Tuning a nanobody against an ArsR/SmtB repressor

The target was a metalloregulator transcription factor of the ArsR/SmtB family from Actinomycetota, possibly one domain of a longer protein. Many members of this family are bacterial repressors that release DNA when they bind metal ions. The binder was a nanobody, and edits were tried one design at a time. No one measured binding: structures and effects alike are the output of a prediction model. Both chains are numbered sequentially from their first residue.

Target sequence: MRAISHRARRRILLLADRDAIAAGELSEALGLANATTSEHLKVLRKCGLVTLQRDGTWRRYRTDRARLRTLERWLGGVVGSLGDHPAQEQR

Starting nanobody: QVQLQESGGGLVQAGGSLRLSCAASGRTDNISVMAWFRQTPGKEREFVAAIIFVLGLILYADSVKGRLTISRGNAKNTVSLQMNVLKPDDTAVYYCAAGSMTERTIEPYWGQGTQVTVSS

Modelled complex:
């Protein structure tokens, strides 16, 4: 059960990275109850990986790519790829 | 206000094993990731392994893949690093790190390190 929940959070990040997406659309795409999707979004939003955007009267969620990239760089930016190719900060 | 305590370092013969442990205490409710880094004198601190709790994602540096294994401990916000088939090149100070992620910031915390020495 925990493994399914973590897979769902990774899927949300992928879906919300392409375009801002409503919670109901995420529930439909993932095959999850609305309450379950809402809990995943709460967790992701609390840690800053997803932000809430208002689009008129709609609430849409978007993956914070800059924050995700910062996390990836902190954890793995020292590994293997440094120094021999353009890095994000060198562009 | 997060404190990290590493344990399990020491002296071991090449080919041997060690298990490092790290426990987080203090304000741990926003810890989203825990990781191991290592550093030898005169070199930059190098990433070893990480667990991103909220995503169930585990990452390894290529140099340690297959020999070192990060896992969650029994207690919340505890991680271990099982180190097998150790080589002299694995000699370093091993640091536990934790990332406290909030909507506005990522707050990194570091342990004081534990020495691992692998003799030939």
């Amino acid at each position: 059960m925990r493994a399914i929940s973590h897979r769902a959070r990774r899927r949300i990040l992928l879906l919300a990275d392409r375009d801002a997406i409503a919670a109901g659309e995420l529930s439909e795409a993932l095959g999850l109850a609305n309450a379950t999707t809402s809990e995943h979004l709460k967790v992701l939003r609390k840690c800053g990986l997803v932000t809430l955007q208002r689009d008129g009267t709609w609430r849409r969620y978007r993956t914070d790519r800059a924050r995700l990239r910062t996390l990836e760089r902190w954890l793995g930016g020292v590994v293997g790829s440094l120094g021999d190719h353009p890095a994000q900060e060198q562009r | 206000q997060v404190q990290l305590q590493e344990s399990g370092g020491g002296l071991v013969q090449a080919g041997g094993s060690l298990r490092l442990s790290c426990a987080a205490s203090g304000r741990t409710d926003n810890i989203s990731v825990m990781a191991w880094f290592r550093q030898t004198p005169g070199k930059e601190r190098e990433f070893v392994a990480a667990i991103i709790f909220v995503l169930g994602l585990i990452l390894y540096a290529d140099s340690v893949k297959g020999r070192l294994t990060i896992s969650r401990g029994n207690a919340k916000n505890t991680v271990s690093l099982q180190m097998n088939v150790l080589k002299p090149d694995d000699t370093a100070v091993y640091y536990c790190a934790a990332g406290s992620m909030t909507e506005r910031t990522i707050e990194p915390y570091w342990g004081q390190g534990t020495q691992v020495t692998v003799s030939s």

The site was a greasy patch with a basic rim. Target Leu13, Val43, Leu49, Leu71, Trp74, Leu75 and Val78 supplied the grease, while His6, Arg9, Arg10, Lys46 and Arg67 supplied polar and mostly positive surroundings. In the starting model, binder CDR2 lay near Arg9, Arg10 and Leu13, CDR3 reached Cys47, Arg67 and Trp74, and Val33 in CDR1 touched Trp74.

The first design was L55S/G56Q/T102A. In CDR2, Leu55 packed against target Arg10, Leu13 and Leu49 and made a backbone hydrogen bond to Arg10, while Gly56 only grazed His6 and Arg10. In CDR3, Thr102 made a backbone hydrogen bond to Arg67. As a result of L55S/G56Q/T102A, affinity toward the target was predicted to be lost, by a large margin. The model could not place the variant reliably. Small, polar Ser is a poor replacement for Leu against Leu13 and Leu49, which may have contributed, but the three edits were not separated.

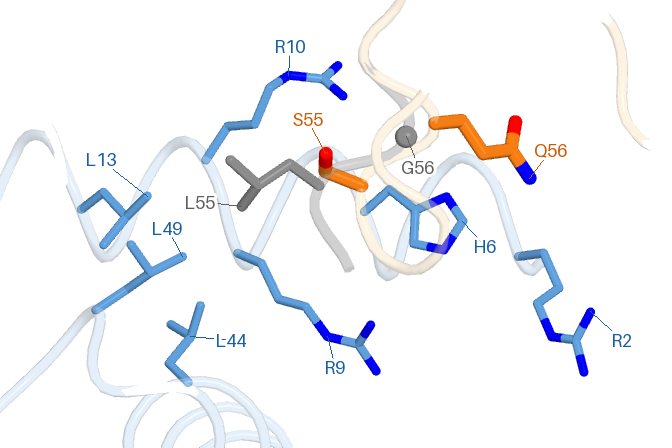
L55S/G56Q laid onto the earlier design's pose, near target Arg2, His6, Arg9, Arg10, Leu13, Leu44 and Leu49; old side chains are gray, new ones orange and target residues blue. Throughout, dashed lines are the polar contacts of just the one model drawn; the text follows the consensus of the predictions, so the two can differ.

Next, V33F/T102N was applied to the same starting sequence. Val33 touched Trp74, and Thr102 held its backbone hydrogen bond to Arg67. With V33F/T102N in place, the binder was predicted to bind the target better, so both edits were carried forward. Phe33 now packed on Leu71 and Leu75, and the Asn102 side chain hydrogen-bonded to the backbone of Lys46 and Gly48. Contacts from Thr105 to Arg67 and Ala97 to Trp74 were lost. A larger aromatic on a greasy surface probably helped, though the pair was tested only together.

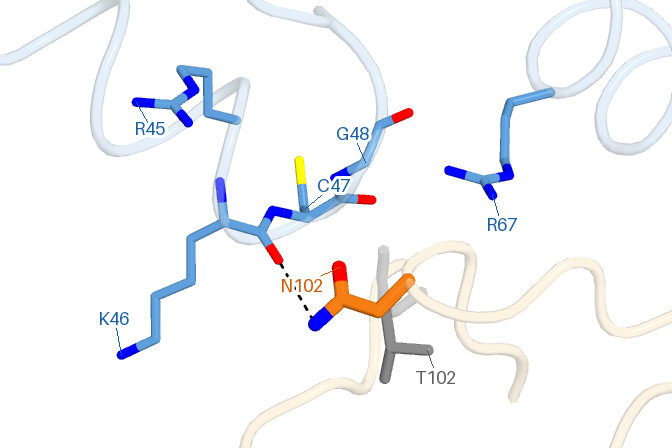
T102N near target Arg45, Lys46, Cys47, Gly48 and Arg67.

The third design, R104S, changed a CDR3 residue that only brushed target Ala66 and Arg67. With R104S introduced, binding to the target was predicted to stay about the same, and the edit was not kept. Ser104 made no steady contact. Since Arg104 had contributed little, there was probably little to lose.

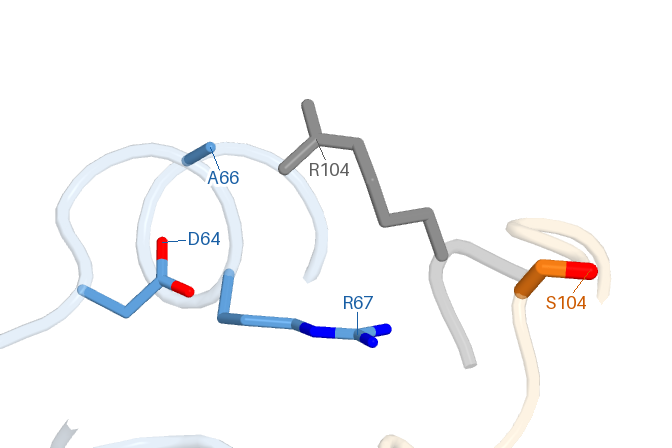
R104S near target Asp64, Ala66 and Arg67.

F53D/G56L/P108R came next. Phe53 made a backbone hydrogen bond to His6, Gly56 grazed His6 and Arg10, and Pro108 in CDR3 packed on Trp74. When F53D/G56L/P108R was applied, contact with the target was predicted to strengthen, and all three edits joined the parent sequence. Asp53 made a backbone hydrogen bond to Arg9, Leu56 packed on His6 and Arg9, and Arg108 stayed on Trp74. Elsewhere, Glu103 gained contact with Lys46, while Ala50 lost Leu75. A negative charge at position 53 plausibly suits the basic rim, but this design could not assign credit.

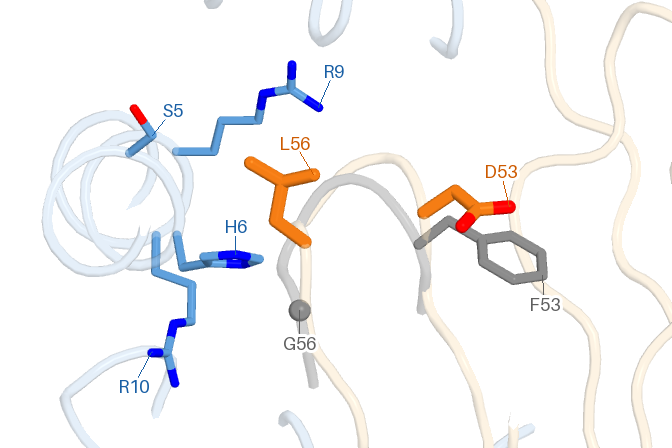
G56L/F53D near target Ser5, His6, Arg9 and Arg10.

R108P then tested position 108 alone, restoring the original Pro where Arg packed on Trp74. As long as R108P was included, the binder was predicted to underperform the parent sequence by a wide margin, so Arg108 stayed. Pro108 still packed on Trp74, but Leu56 lost Arg9, Leu59 lost Val78 and Glu103 no longer packed on Lys46. These contacts do not fully explain so large a drop; one inference is that a positive charge favors the aromatic ring.

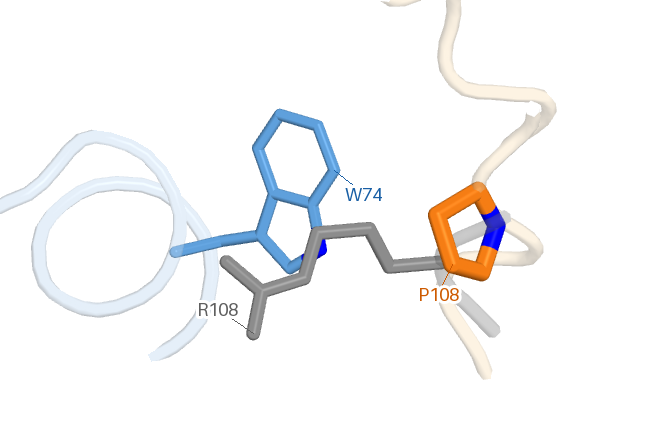
R108P beside target Trp74.

L55D was also a single edit. In this parent sequence, Leu55 lightly touched His6, Arg9, Leu13, Leu44, Leu49 and Leu71. As a result of L55D, affinity toward the target was predicted to be lost, again by a large margin, and Leu55 was retained. No reliable pose emerged. The likely problem was a charge placed among leucines, which nearby Arg9 evidently did not offset.

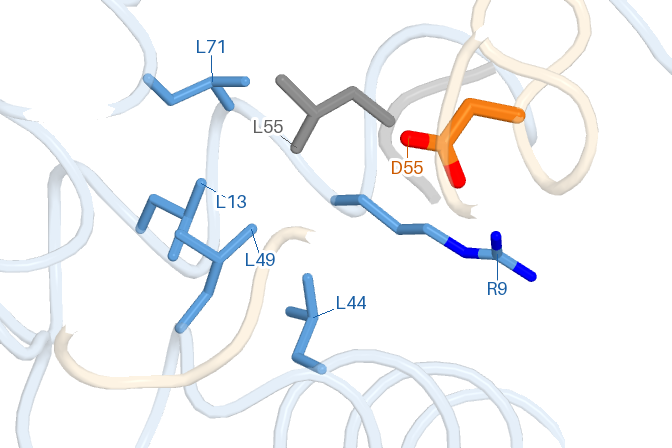
L55D laid onto the earlier design's pose, near target Arg9, Leu13, Leu44, Leu49 and Leu71.

V54G/R108I followed. Val54 packed on Val43 and Cys47 and made a backbone hydrogen bond to Arg9; Arg108 packed on Trp74. With V54G/R108I in place, the binder was predicted to bind the target much worse, and neither edit was kept. The model gave no dependable placement. Gly removes the side chain that filled the space by Val43, a plausible cost, but the effect cannot be divided between the two positions.

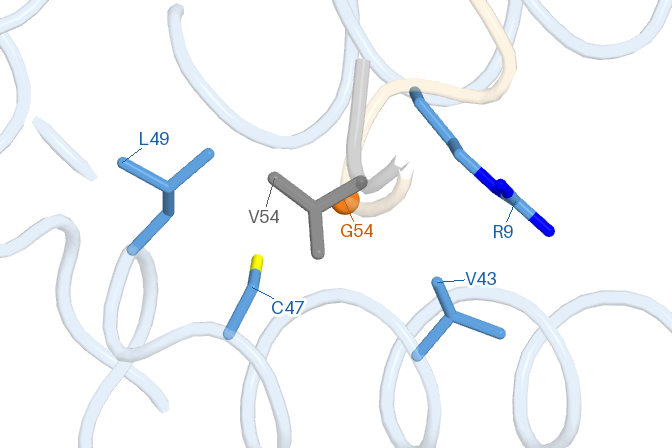
V54G near target Arg9, Val43, Cys47 and Leu49.

L56G put Gly back at position 56, where Leu packed on His6 and Arg9. With L56G introduced, binding to the target was predicted to improve, and the edit was carried forward. Gly56 and Leu55 each made a backbone hydrogen bond to Arg10, Leu55 packed on Leu13, and Ala50 regained Leu75. The small residue probably let neighboring residues settle better than the bulky one did.

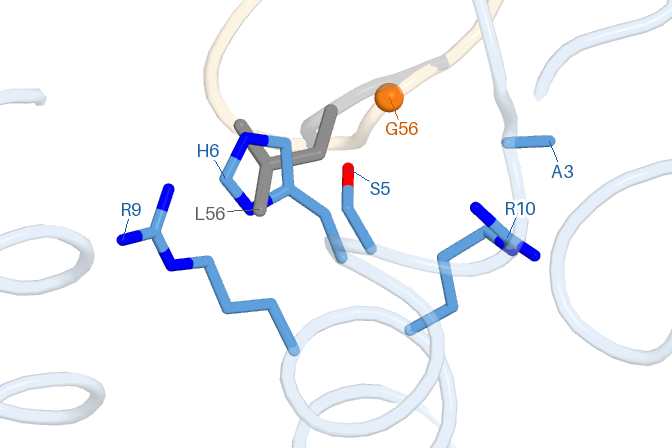
L56G near target Ala3, Ser5, His6, Arg9 and Arg10.

I58L/M101I changed CDR2 and CDR3. Ile58 had no steady target contact, whereas Met101 packed on Cys47, Leu49, Arg67 and Leu71. When I58L/M101I was applied, contact with the target was predicted to weaken greatly, so the parent sequence stood. No trustworthy pose was found. Ile is shorter than Met and may fill this site less well, though I58L was changed alongside it.

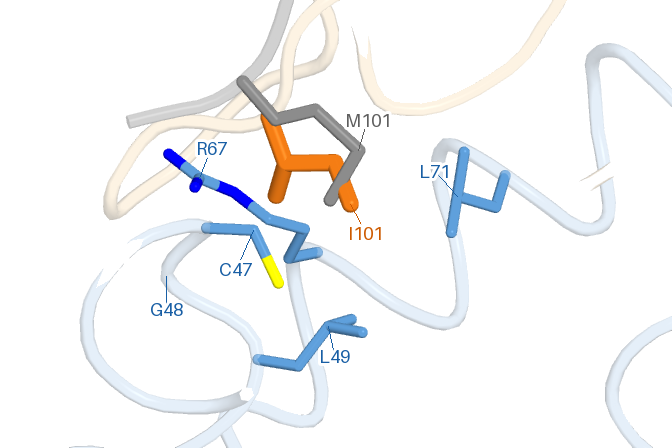
M101I laid onto the earlier design's pose, near target Cys47, Gly48, Leu49, Arg67 and Leu71.

D53L/V54G altered two neighbors: Asp53, which only skimmed His6, and Val54, with its backbone hydrogen bond to Arg9 and packing on Val43 and Cys47. As long as D53L/V54G was included, the binder was predicted to underperform the parent sequence by far, and neither edit was kept. Once more, the complex could not be placed confidently. Loss of the Val54 side chain may again have mattered, but D53L was not tested separately.

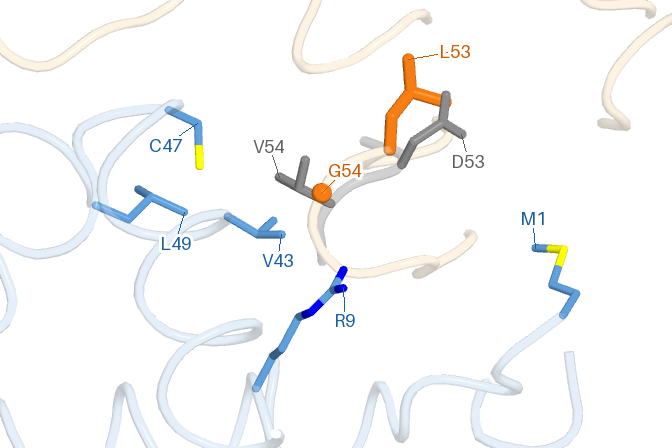
V54G/D53L near target Met1, Arg9, Val43, Cys47 and Leu49.

L55V/G56E/R108D came next. Leu55 packed on Leu13 and Leu49, Leu55 and Gly56 each made a backbone hydrogen bond to Arg10, and Arg108 packed on Trp74. As a result of L55V/G56E/R108D, affinity toward the target was predicted to be largely lost, and the parent sequence was unchanged. Glu56 did form a salt bridge with Arg9, and Asp108 hydrogen-bonded to Trp74. Yet the pose shifted, and Phe37, Phe47 and Ala50 all left Leu75. The new polar contacts apparently did not repay the lost greasy ones.

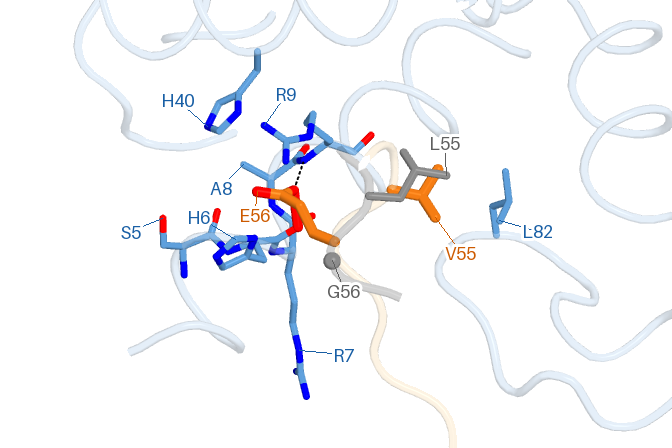
G56E/L55V near target Ser5, His6, Arg7, Ala8, Arg9, His40 and Leu82.

F33I/N102T revisited two earlier positions. Phe33 packed on Leu71, Trp74 and Leu75, and Asn102 now made a backbone hydrogen bond to Arg67. With F33I/N102T in place, the binder was predicted to bind the target worse, so Phe33 and Asn102 remained. Thr102 kept the bond to Arg67, but Ile33 reached only Leu71, and Ala50 and Ile52 lost Leu75. The smaller, non-aromatic side chain at 33 is a likely contributor.

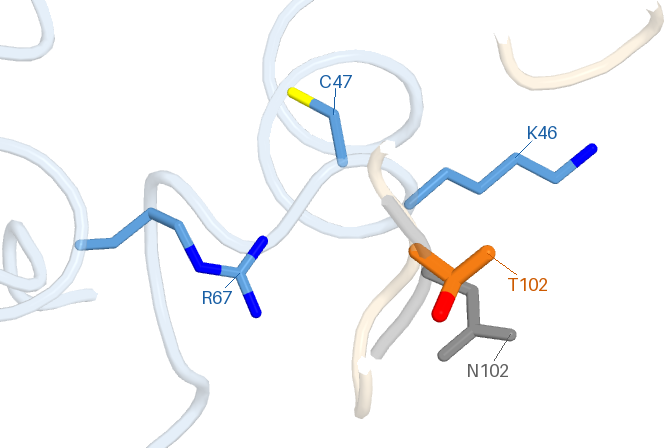
N102T near target Lys46, Cys47 and Arg67.

F33A/G56T/E103A changed all three loops. Phe33 packed on Leu71, Trp74 and Leu75; Gly56 made its backbone hydrogen bond to Arg10; Glu103 packed on Lys46 and shared a backbone-to-backbone hydrogen bond with it. With F33A/G56T/E103A introduced, binding to the target was predicted to weaken greatly, and none of the edits was kept. Ala33 touched nothing steadily, and Ala103 kept only the backbone bond. Thr56 gained hydrogen bonds to His6 and Arg9. Losing the aromatic surface at 33 probably hurt, but the shares are unknown.

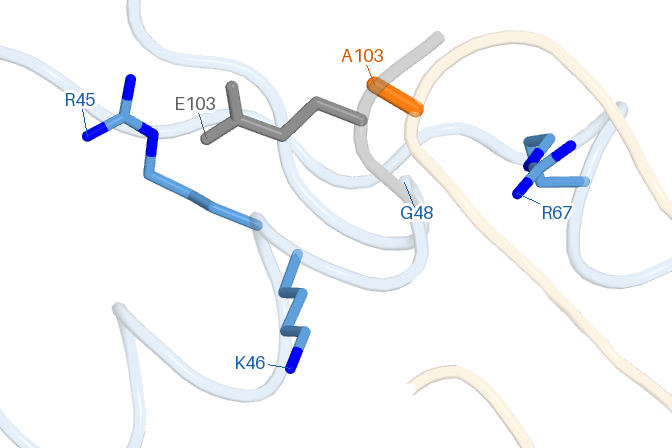
E103A near target Arg45, Lys46, Gly48 and Arg67.

F33L/L55T/L57W followed. Phe33 packed on Leu71, Trp74 and Leu75, Leu55 on Leu13 and Leu49, and Leu57 on Arg10 and Ser81. When F33L/L55T/L57W was applied, contact with the target was predicted to weaken severely, and the parent sequence was kept. The pose shifted. Trp57 spread over Arg10, Leu13, Leu68, Leu82 and Pro86, while Leu33 lost Leu75 and Thr55 lost Leu49. Thr is less greasy than Leu, a possible part of the cost; more contact at 57 did not rescue the design.

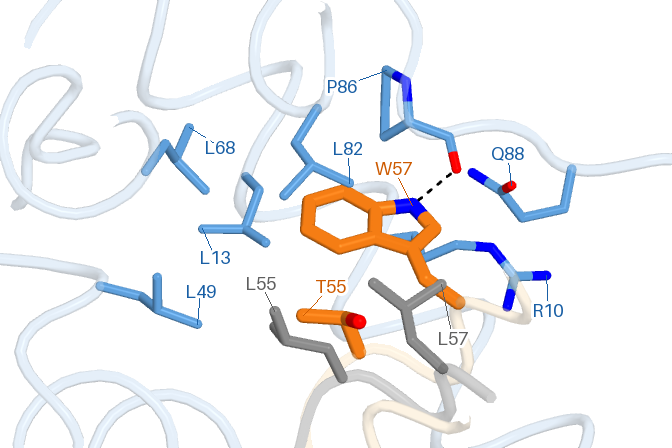
L57W/L55T near target Arg10, Leu13, Leu49, Leu68, Leu82, Pro86 and Gln88.

L59D changed one CDR2 residue, Leu59, which packed on Gly77 and Val78. As long as L59D was included, the binder was predicted to underperform the parent sequence, and Leu59 was kept. The Asp59 side chain hydrogen-bonded to the backbone of Val78 and still packed there, but Gly77 was lost, as was the bond from Gly56 to Arg10. A charge probably suits this greasy spot less well than Leu.

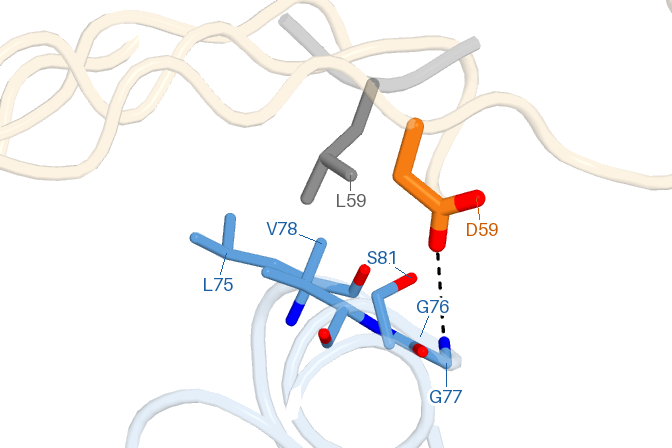
L59D near target Leu75, Gly76, Gly77, Val78 and Ser81.

F33V/D53L combined Phe33, packed on Leu71, Trp74 and Leu75, with Asp53, which only skimmed His6. As a result of F33V/D53L, affinity toward the target was predicted to be lost by a wide margin, and neither edit was adopted. Val33 touched only Trp74, and Leu53 made a backbone hydrogen bond to His6. Ile52 lost Leu75, and Gly56 lost its bond to Arg10. Reduced greasy surface at 33 may explain part of this.

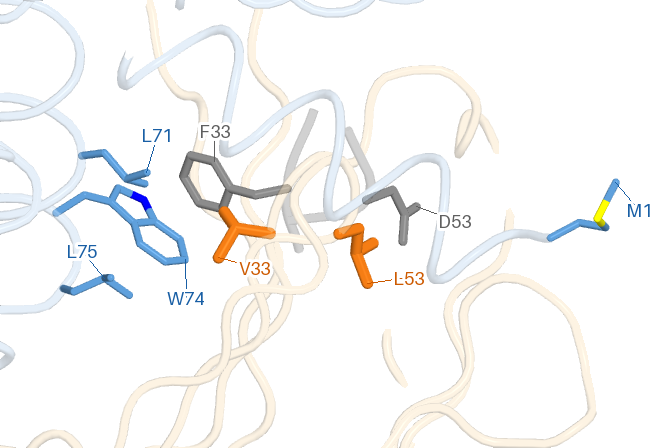
F33V/D53L near target Met1, Leu71, Trp74 and Leu75.

M101R replaced only Met101, which packed on Cys47, Leu49, Arg67 and Leu71. With M101R in place, the binder was predicted to bind the target far worse, and Met101 stayed. The model again lacked a convincing pose. A positive charge beside Arg67 and among greasy residues is a likely reason.

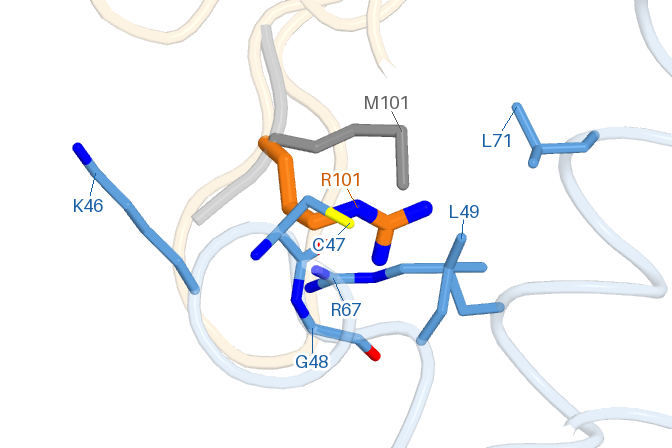
M101R laid onto the earlier design's pose, near target Lys46, Cys47, Gly48, Leu49, Arg67 and Leu71.

The overall best was therefore the design made by L56G. It differed from the start by V33F, F53D, T102N and P108R, with position 56 back to its original Gly, and was predicted to bind far better than the starting nanobody.

Final sequence: QVQLQESGGGLVQAGGSLRLSCAASGRTDNISFMAWFRQTPGKEREFVAAIIDVLGLILYADSVKGRLTISRGNAKNTVSLQMNVLKPDDTAVYYCAAGSMNERTIERYWGQGTQVTVSS

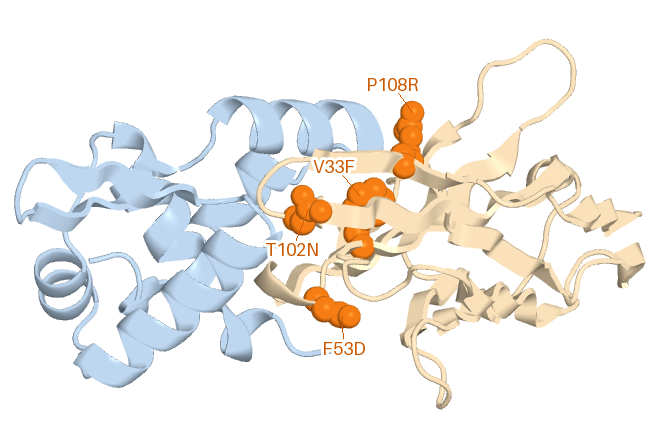
The whole final complex, with the target pale blue, the binder pale orange and the side chains that differ from the start shown as orange spheres.

What the predictions favor is a binder that covers the greasy patch and meets the basic rim mainly at its edges. The clearest lessons come from single edits. Position 55 wants Leu, not Asp, against Leu13 and Leu49. Position 101 wants Met, not Arg, by Cys47, Leu49 and Leu71. Position 59 favors Leu over Asp near Val78, position 56 favors Gly over Leu, and position 108 favors Arg over Pro on Trp74. Position 104 tolerated Ser.

Other lessons are weaker because edits came together. Phe33 appears to suit Leu71, Trp74 and Leu75: every design that replaced it with Ile, Ala, Leu or Val was predicted to be worse. Val54 looks important, since both designs with Gly there failed to give a reliable pose. Asp53 and Asn102 belong to the best design, but their own shares remain unknown. The main things to avoid are charges inside the greasy patch, lost side-chain bulk at 33 and 54, and trust in any single new contact: Glu56 gained a salt bridge to Arg9 in a design that was still predicted to be far worse.